# Designing an antibody Fv against a bacterial KTSC domain-containing protein

Target sequence: MEVYMNLGRGSGVAAYEIGQGAITVQFKDGAMYLYNNQSAGQANIIEMQRLARAGQGLNSFISRVVRKAYAEKLR

Starting Fv, with VH and VL each numbered sequentially: VH: QVQLQESGPGLVKPSETLSLTCTVSGGSMIYYYWSWVRQPPGKGLEWIGYINYIGETNYNPSLKSRLTISVDMSKSQFSLTLSSATAADTAVYYCARIFGFSRFVLFRYWGQGTLVTVSS VL: DIVMTQSPLSLPVTPGEPASISCRSSQSLLYVYDMNNLAWYLQKPGQSPQLLIYLAAFRASGVPDRFSGSGSGTDFTLKISRVEAEDVGVYYCMQSIQRPATFGQGTRLEIK

This is the structural model for those sequences.
């Protein structure tokens, strides 16, 4: 897992891991979600990966655009 | 829901190759990592290695010199071979699907397990 | 390799009583914020392992709230507030902060 820089402050995202056509997002409350091209679409996955590396806007993009299009959640 | 089932010979002679296949059903293998874990009788769990859907592997260094893991996406299967088997390789072998990728690993879905005995 | 050491190795418990299992790692498992890369698995008799706790403290989906995890760095604890008959089995801690992923030797929980 890579630490999410949280440059915008107040984000609930703690960490992420970028995979082939996929991303795992870990939230500060312990929630973990896997997203991939099949669940969220390639364009959304590419943007999530970009925002994760940038350290800003990932949670907002998830809540507004990706919503419930995860492939798996841990809890 | 994804299901995993191990298959292969239950008895292997010393010095021969141990070979197992895991068949995945109820879900796609794409975008996931797939692992082998073993448990000698009456003992604890040992991670063997994993493979992802495009064939990238990571092996336990203790087994790496004898170990091959492969994937066949057309059959929804991944396989294990362990050459030069010894009695120490006697174990129940599990296949599992990983939640996470290369740096964060949890074994969320497991096969039923299959006993392989290495004996003359 | 990171060595994971569990205690006790055998834990006889009266039903309804609490149980506590310790896990110690040879290196710190802390990686981000207060999160540690430690998981707990239960292997019931005749079954494959099942995930109970991840990141030292969070229950996986479907795990009863009588199970709780705590600890940080190198010292971790799994607690069962009231042991039930279905909790019998072998408990394993696991780290995956460093490859190879390694398990503790297991704690056998039994009803006495």
């Amino acid at each position: 897992m890579e630490v999410y820089m949280n440059l915008g402050r107040g984000s609930g995202v703690a960490a992420y891991e970028i995979g082939q056509g996929a991303i795992t997002v870990q939230f500060k409350d312990g929630a973990m979600y896997l997203y991939n091209n099949q669940s969220a679409g390639q364009a959304n996955i590419i943007e999530m990966q970009r925002l994760a590396r940038a350290g800003q806007g990932l949670n907002s993009f998830i809540s507004r655009v990706v919503r419930k299009a995860y492939a798996e959640k841990l809890r | 829901q994804v299901q995993l089932q191990e298959s292969g010979p239950g008895l292997v002679k010393p010095s021969e190759t141990l070979s197992l296949t895991c068949t995945v059903s109820g879900g796609s293998m794409i975008y996931y990592y797939w692992s082998w874990v073993r448990q000698p009788p009456g003992k604890g769990l040992e991670w063997i290695g994993y493979i992802n859907y495009i064939g990238e592997t990571n092996y336990n260094p203790s087994l790496k010199s004898r170990l091959t893991i492969s994937v066949d996406m057309s059959k929804s299967q991944f396989s294990l071979t362990l050459s030069s088997a010894t009695a120490a390789d006697t174990a129940v072998y599990y296949c599992a699907r990983i939640f996470g990728f290369s740096r964060f690993v949890l074994f969320r879905y497991w096969g039923q397990g299959t006993l392989v005995t290495v004996s003359s | 390799d990171i060595v994971m050491t569990q205690s006790p190795l055998s834990l006889p418990v009266t039903p309804g009583e609490p149980a506590s299992i310790s896990c110690r790692s040879s290196q710190s498992l802390l990686y981000v914020y207060d999160m540690n890369n430690l998981a707990w698995y239960l292997q019931k008799p005749g079954q494959s392992p099942q995930l109970l706790i991840y990141l030292a403290a969070f229950r996986a989906s479907g795990v009863p709230d009588r199970f709780s995890g705590s600890g940080s760095g190198t010292d971790f604890t799994l607690k069962i507030s009231r042991v039930e008959a279905e909790d019998v089995g072998v408990y394993y801690c696991m780290q995956s902060i460093q490859r190879p992923a390694t398990f503790g030797q297991g704690t056998r929980l039994e009803i006495k």

All structures and binding changes here are computed predictions, not measurements.

## CDR-H3 and its neighbours

Computationally, the binder carrying VH F99Y and VH L106G binds far less favorably than the starting design. VH F99 originally lies against target M32–L34 and E72–L74, and VH L106 against L74. The mutant has no reliable pose. Adding a hydroxyl while removing a leucine may suit this largely hydrophobic patch poorly.

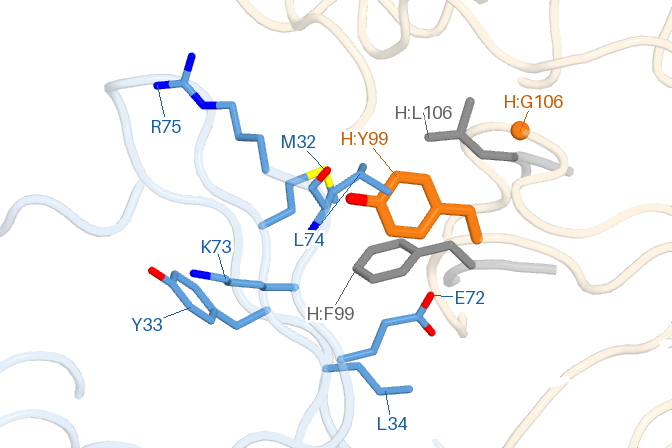
VH F99Y and VH L106G overlaid on the earlier pose, with old side chains gray, new ones orange, and target M32–L34 and E72–R75 blue. Dashes in these pictures mark polar contacts in a single prediction; the discussion ignores those that don't recur across predictions.

The predicted consequence of VH Y31F with VL Y54F is weakened binding. VH F31 keeps target G21, N36 and N37 and adds Q38. VL F54, a framework residue, loses both packing and a backbone hydrogen bond to target G30, making its missing hydroxyl the likelier cost.

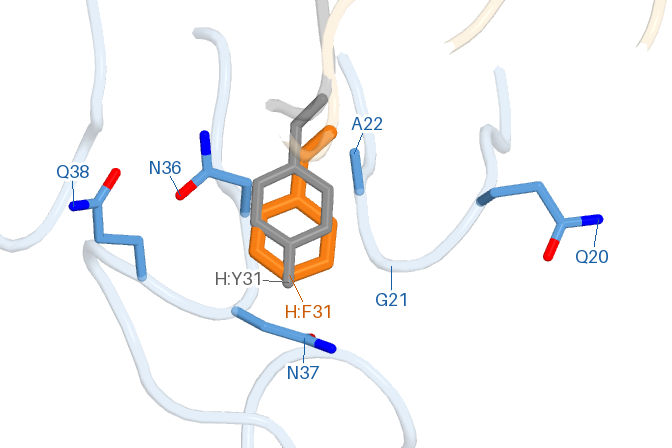
VH Y31F beside target Q20–A22 and N36–Q38.

The VH R108G, VL L55F mutant shows reduced binding in the model. Glycine gives up a salt bridge to target E72, a hydrogen bond to the K73 backbone and contact with L74. VL F55 adds target M32 to its Q26 contact, but VH F104 loses M32 and VH F101 loses T24.

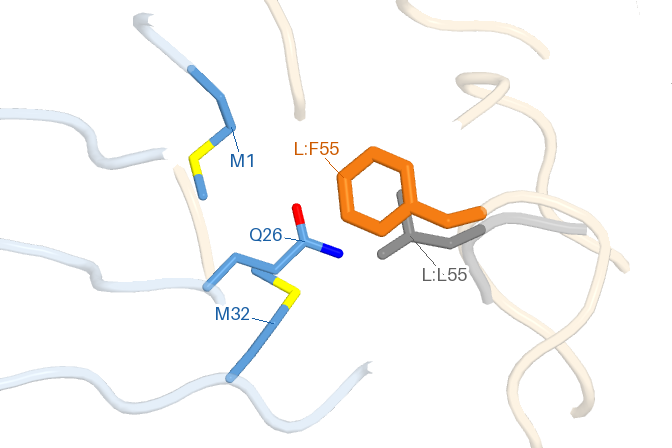
VL L55F with target M1, Q26 and M32.

With VH Y32F and VH F101N, the Fv is computed to bind far worse than the current lead, still the starting design. In the lead, VH Y32 touches target L34, while VH F101 covers E17–G19, A22–T24 and L34. No dependable pose emerges, but a small polar asparagine seems unlikely to replace that ring.

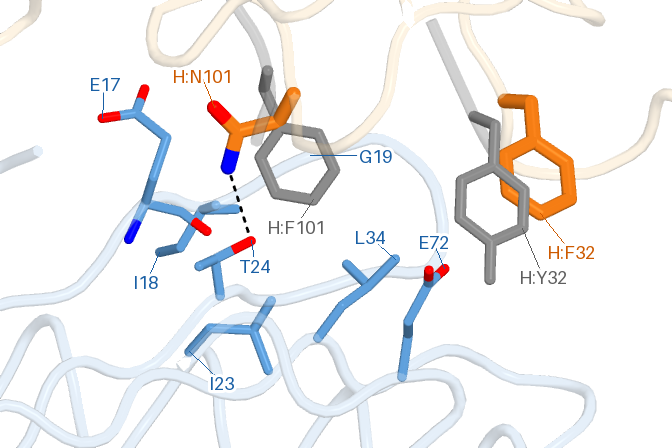
VH F101N and VH Y32F near target E17–G19, I23, T24 and L34.

Pairing VH R103K with VH F104G is predicted to weaken binding greatly. The arginine forms a salt bridge with target E2, and the phenylalanine rests on M1 and M32. Lysine retains the charge, so suspicion falls on the lost ring and added flexibility, although the mutant's placement is uncertain.

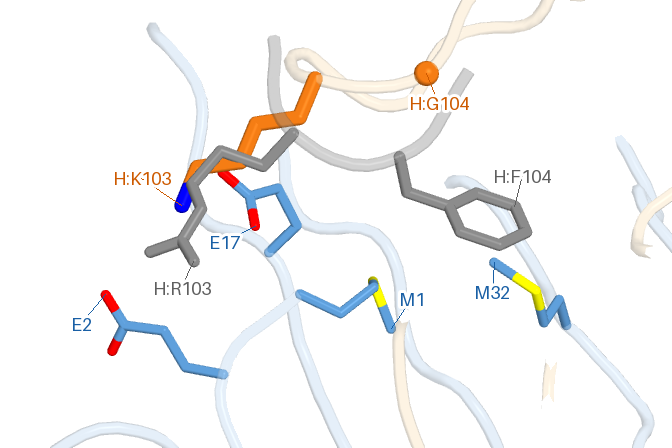
VH R103K and VH F104G with target M1, E2, E17 and M32.

The VH G100D, VH R108I, VL F58Y mutant shows sharply reduced predicted binding and no trustworthy pose. In the lead, VH G100 grazes target E17 and T24, and VL F58 lies on D29 and G30. Aspartate might repel target E17, and isoleucine cannot keep the salt bridge to E72.

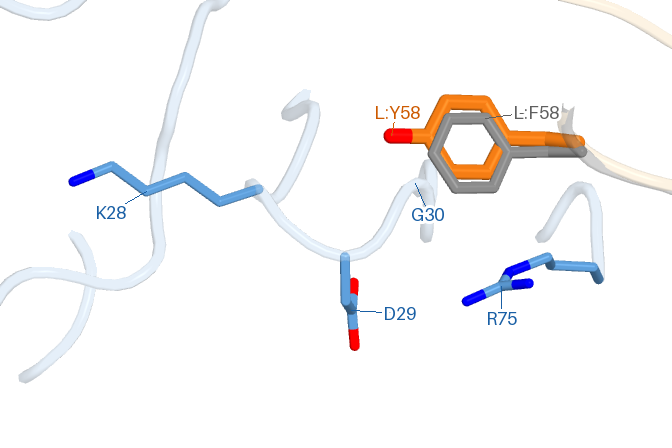
VL F58Y overlaid on the earlier pose, near target K28–G30 and R75.

## The CDR1 loops and surrounding contacts

Computationally, the binder carrying VH Y32W, VL V32S and VL Y33T binds more favorably than the current lead, and all three mutations carry forward. Tryptophan keeps target L34 and extends to A71 and E72. Meanwhile, VL S32 only brushes target V3, VL T33 gives up A14 and K28, and VL M35 loses its packing against K28. The larger ring plausibly outweighs these losses.

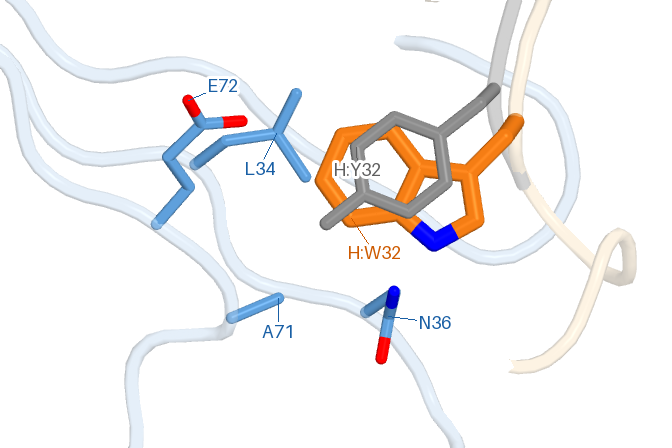
VH Y32W with target L34, N36, A71 and E72.

The expected consequence of VH I30F, VH Y31S and VH S102A is much weaker binding. In the lead, VH I30 hardly reaches the target, VH Y31 covers target G21 and N36–Q38, and VH S102 hydrogen-bonds to E17 through its backbone. Losing the tyrosine ring may matter most, but there is no reliable pose to check.

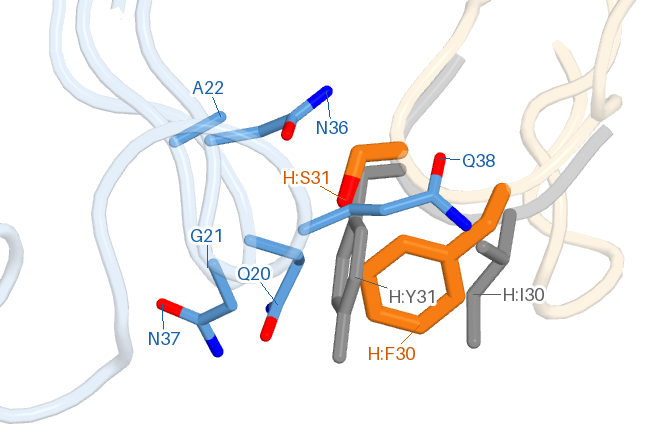
VH Y31S and VH I30F overlaid on the earlier pose, beside target Q20–A22 and N36–Q38.

The VH S102K, VH L106M, VL S61T mutant shows greatly reduced modelled binding and cannot be placed with confidence. The VH and VL serines use their backbones to bond with target E17 and L74 respectively, and VH L106 now only skims L74. These contacts do not explain the drop.

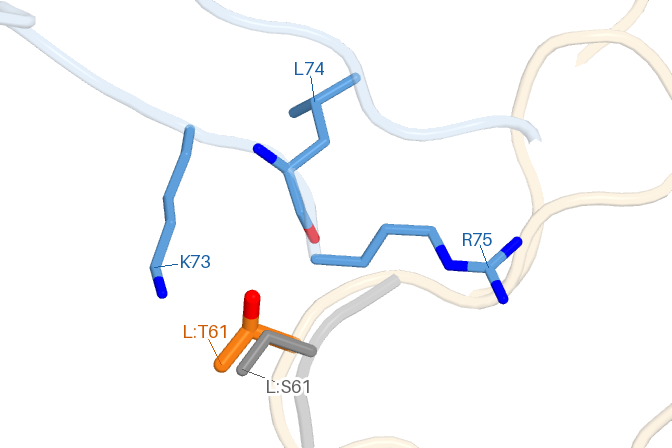
VL S61T overlaid on the earlier pose, near target K73–R75.

With VH G100A and VL Y31E, computed binding falls far below the current lead, leaving the pose unresolved. VH G100 sits close to target E17, T24 and L34, where even a methyl might crowd. Glutamate replaces a tyrosine that contacts target M1 and hydrogen-bonds to Q26.

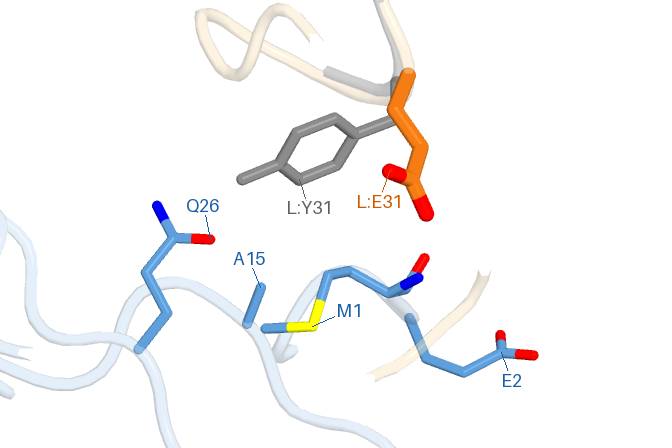
VL Y31E overlaid on the earlier pose, with target M1, E2, A15 and Q26.

Combining VH F99I, VH Y109D and VL S61V is predicted to weaken binding severely, with no dependable pose. Isoleucine probably cannot span the broad patch under VH F99, and aspartate puts negative charge where VH Y109 meets target E72. Whether valine retains the backbone bond to target L74 is unknown.

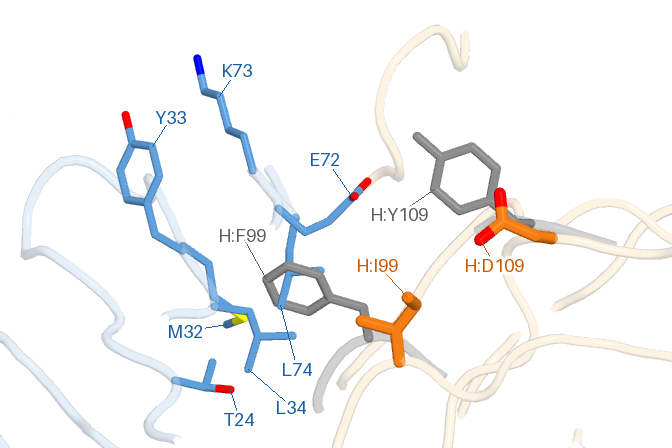
VH F99I and VH Y109D among target T24, M32–L34 and E72–L74.

The VH W32F, VL R59L mutant shows lower predicted binding. Phenylalanine keeps target L34 but loses A71 and E72, supporting the inference that tryptophan's reach helps. Either residue at VL 59 only grazes target R75, though neighbouring VL F58 loses its R75 contact, which may contribute.

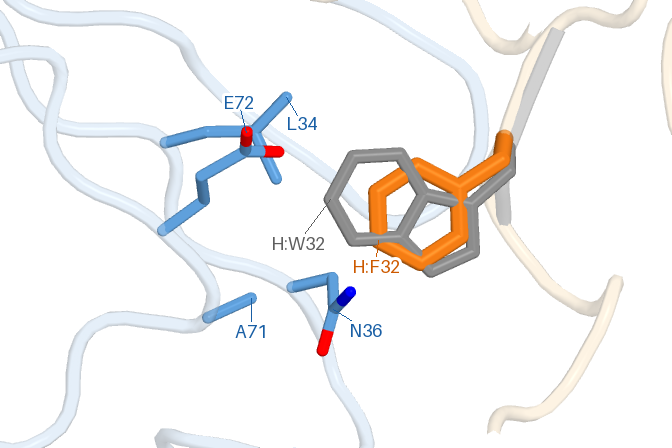
VH W32F with target L34, N36, A71 and E72.

Computationally, the binder carrying VH Y31G, VH R97S and VL Y31E compares very unfavorably with the current lead. The mutations respectively remove packing around target N36, a salt bridge to E72 and a hydrogen bond to Q26. VH W32 and VH F101 also shed contacts, and a new hydrogen bond from VH Y109 to target E72 apparently cannot compensate.

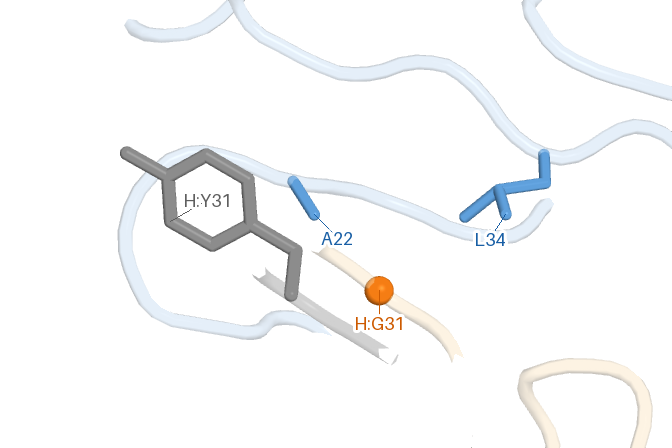
VH Y31G near target A22 and L34, with the old binder overlaid on the new pose.

## The target strands around E17 and Q26

The modelled consequence of VH F101I with VL Y54T is much weaker binding. Isoleucine loses target T24, L34 and the backbone hydrogen bond to E17. Threonine loses the bond to target G30 and scarcely reaches M32 or L74, while VH Y53 lets go of Q20. Both replacements seem too short for these surfaces.

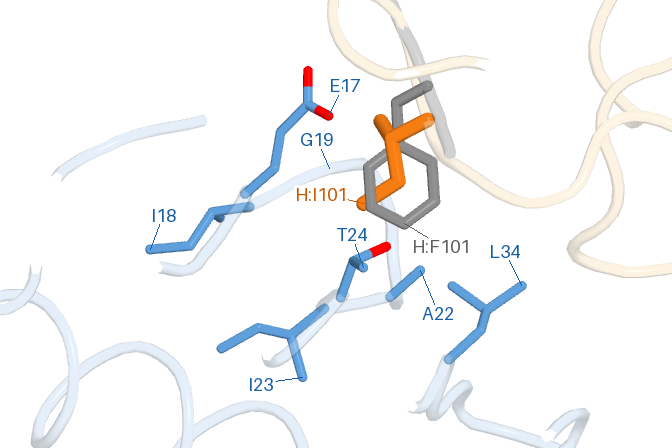
VH F101I against target E17–G19, A22–T24 and L34.

The VH R103S, VL M35F mutant shows improved predicted binding and becomes the current lead. Serine forfeits the salt bridge to target E2, but keeps the backbone bond to E17 and adds hydrogen bonds to E17 and the M1 backbone. VL F35 settles against target A14, Q26 and K28, which methionine only brushes. Either the added bonds or the fuller packing, or both, could explain the gain.

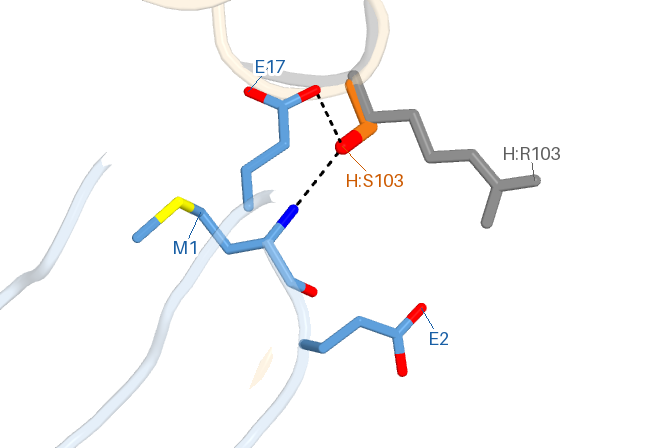
VH R103S with target M1, E2 and E17.

With VL Y31F and VL F58Y, the Fv is computed to bind comparably to the current lead, so neither mutation is kept. VL F31 holds target M1 without the hydrogen bond to Q26, and VL Y58 retains D29, G30 and R75. Unless their effects cancel, neither hydroxyl seems to matter much.

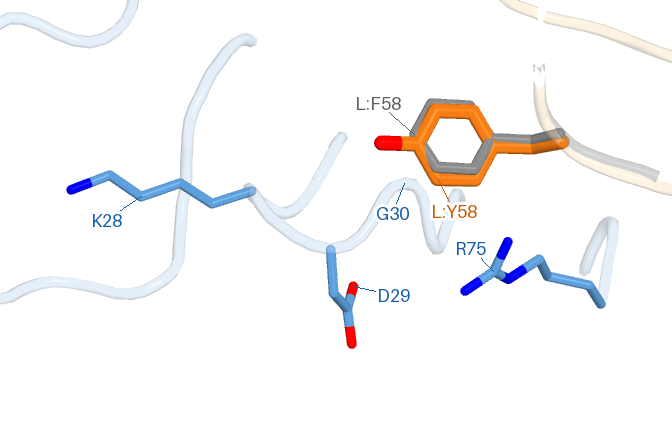
VL F58Y beside target K28–G30 and R75.

The predicted consequence of VH F101Y with VL L55R is greatly weakened binding. Tyrosine loses target I23, T24 and L34, perhaps because its hydroxyl fits poorly there. Arginine trades packing against target Q26 and M32 for a hydrogen bond to the F27 backbone. VH F104, VH L106 and VL Y31 also lose interactions, suggesting a wider shift.

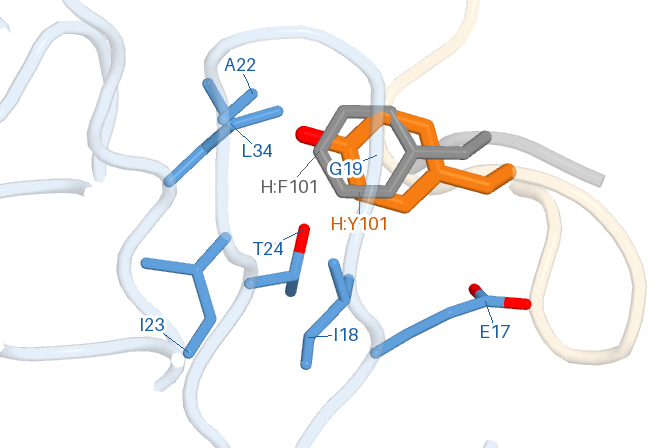
VH F101Y against target E17–G19, A22–T24 and L34.

## The whole interface

The best design carries VH Y32W and R103S with VL V32S, Y33T and M35F, and is predicted to bind far better than the start.

Final Fv: VH: QVQLQESGPGLVKPSETLSLTCTVSGGSMIYWYWSWVRQPPGKGLEWIGYINYIGETNYNPSLKSRLTISVDMSKSQFSLTLSSATAADTAVYYCARIFGFSSFVLFRYWGQGTLVTVSS VL: DIVMTQSPLSLPVTPGEPASISCRSSQSLLYSTDFNNLAWYLQKPGQSPQLLIYLAAFRASGVPDRFSGSGSGTDFTLKISRVEAEDVGVYYCMQSIQRPATFGQGTRLEIK

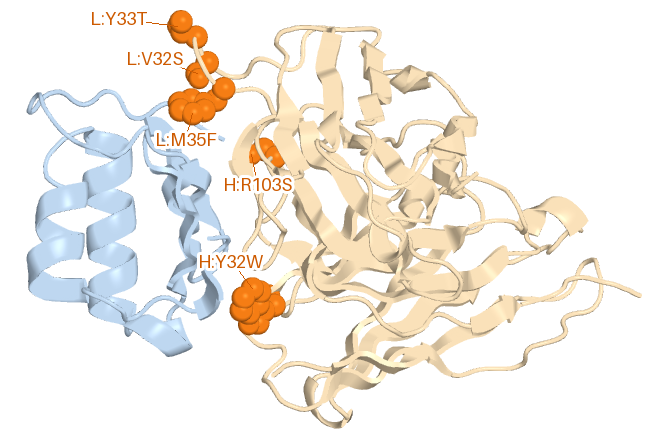
The final complex, with the target pale blue, the binder pale orange and the mutated side chains as orange spheres.

Because every mutant combines mutations, preferences at single positions are inferences. The predictions favor an aromatic CDR-H3, with phenylalanines at VH 99, 101 and 104 covering the target around M32, L34 and E17–T24. They favor large rings beside it: VH W32 reaching target A71 and E72, VH Y31 near N36, VL F35 over A14, Q26 and K28, and tyrosine or phenylalanine at VL 31 and 58.

Among polar contacts, they favor arginines at VH 97 and 108 facing target E72, serine at VH 103 joining the loop's backbone bonds to E17, and the VL Y54 hydroxyl bonded to G30. They disfavor shrinking the central phenylalanines or making them more polar, removing the salt bridges to target E72, and placing acidic side chains near the target's glutamates.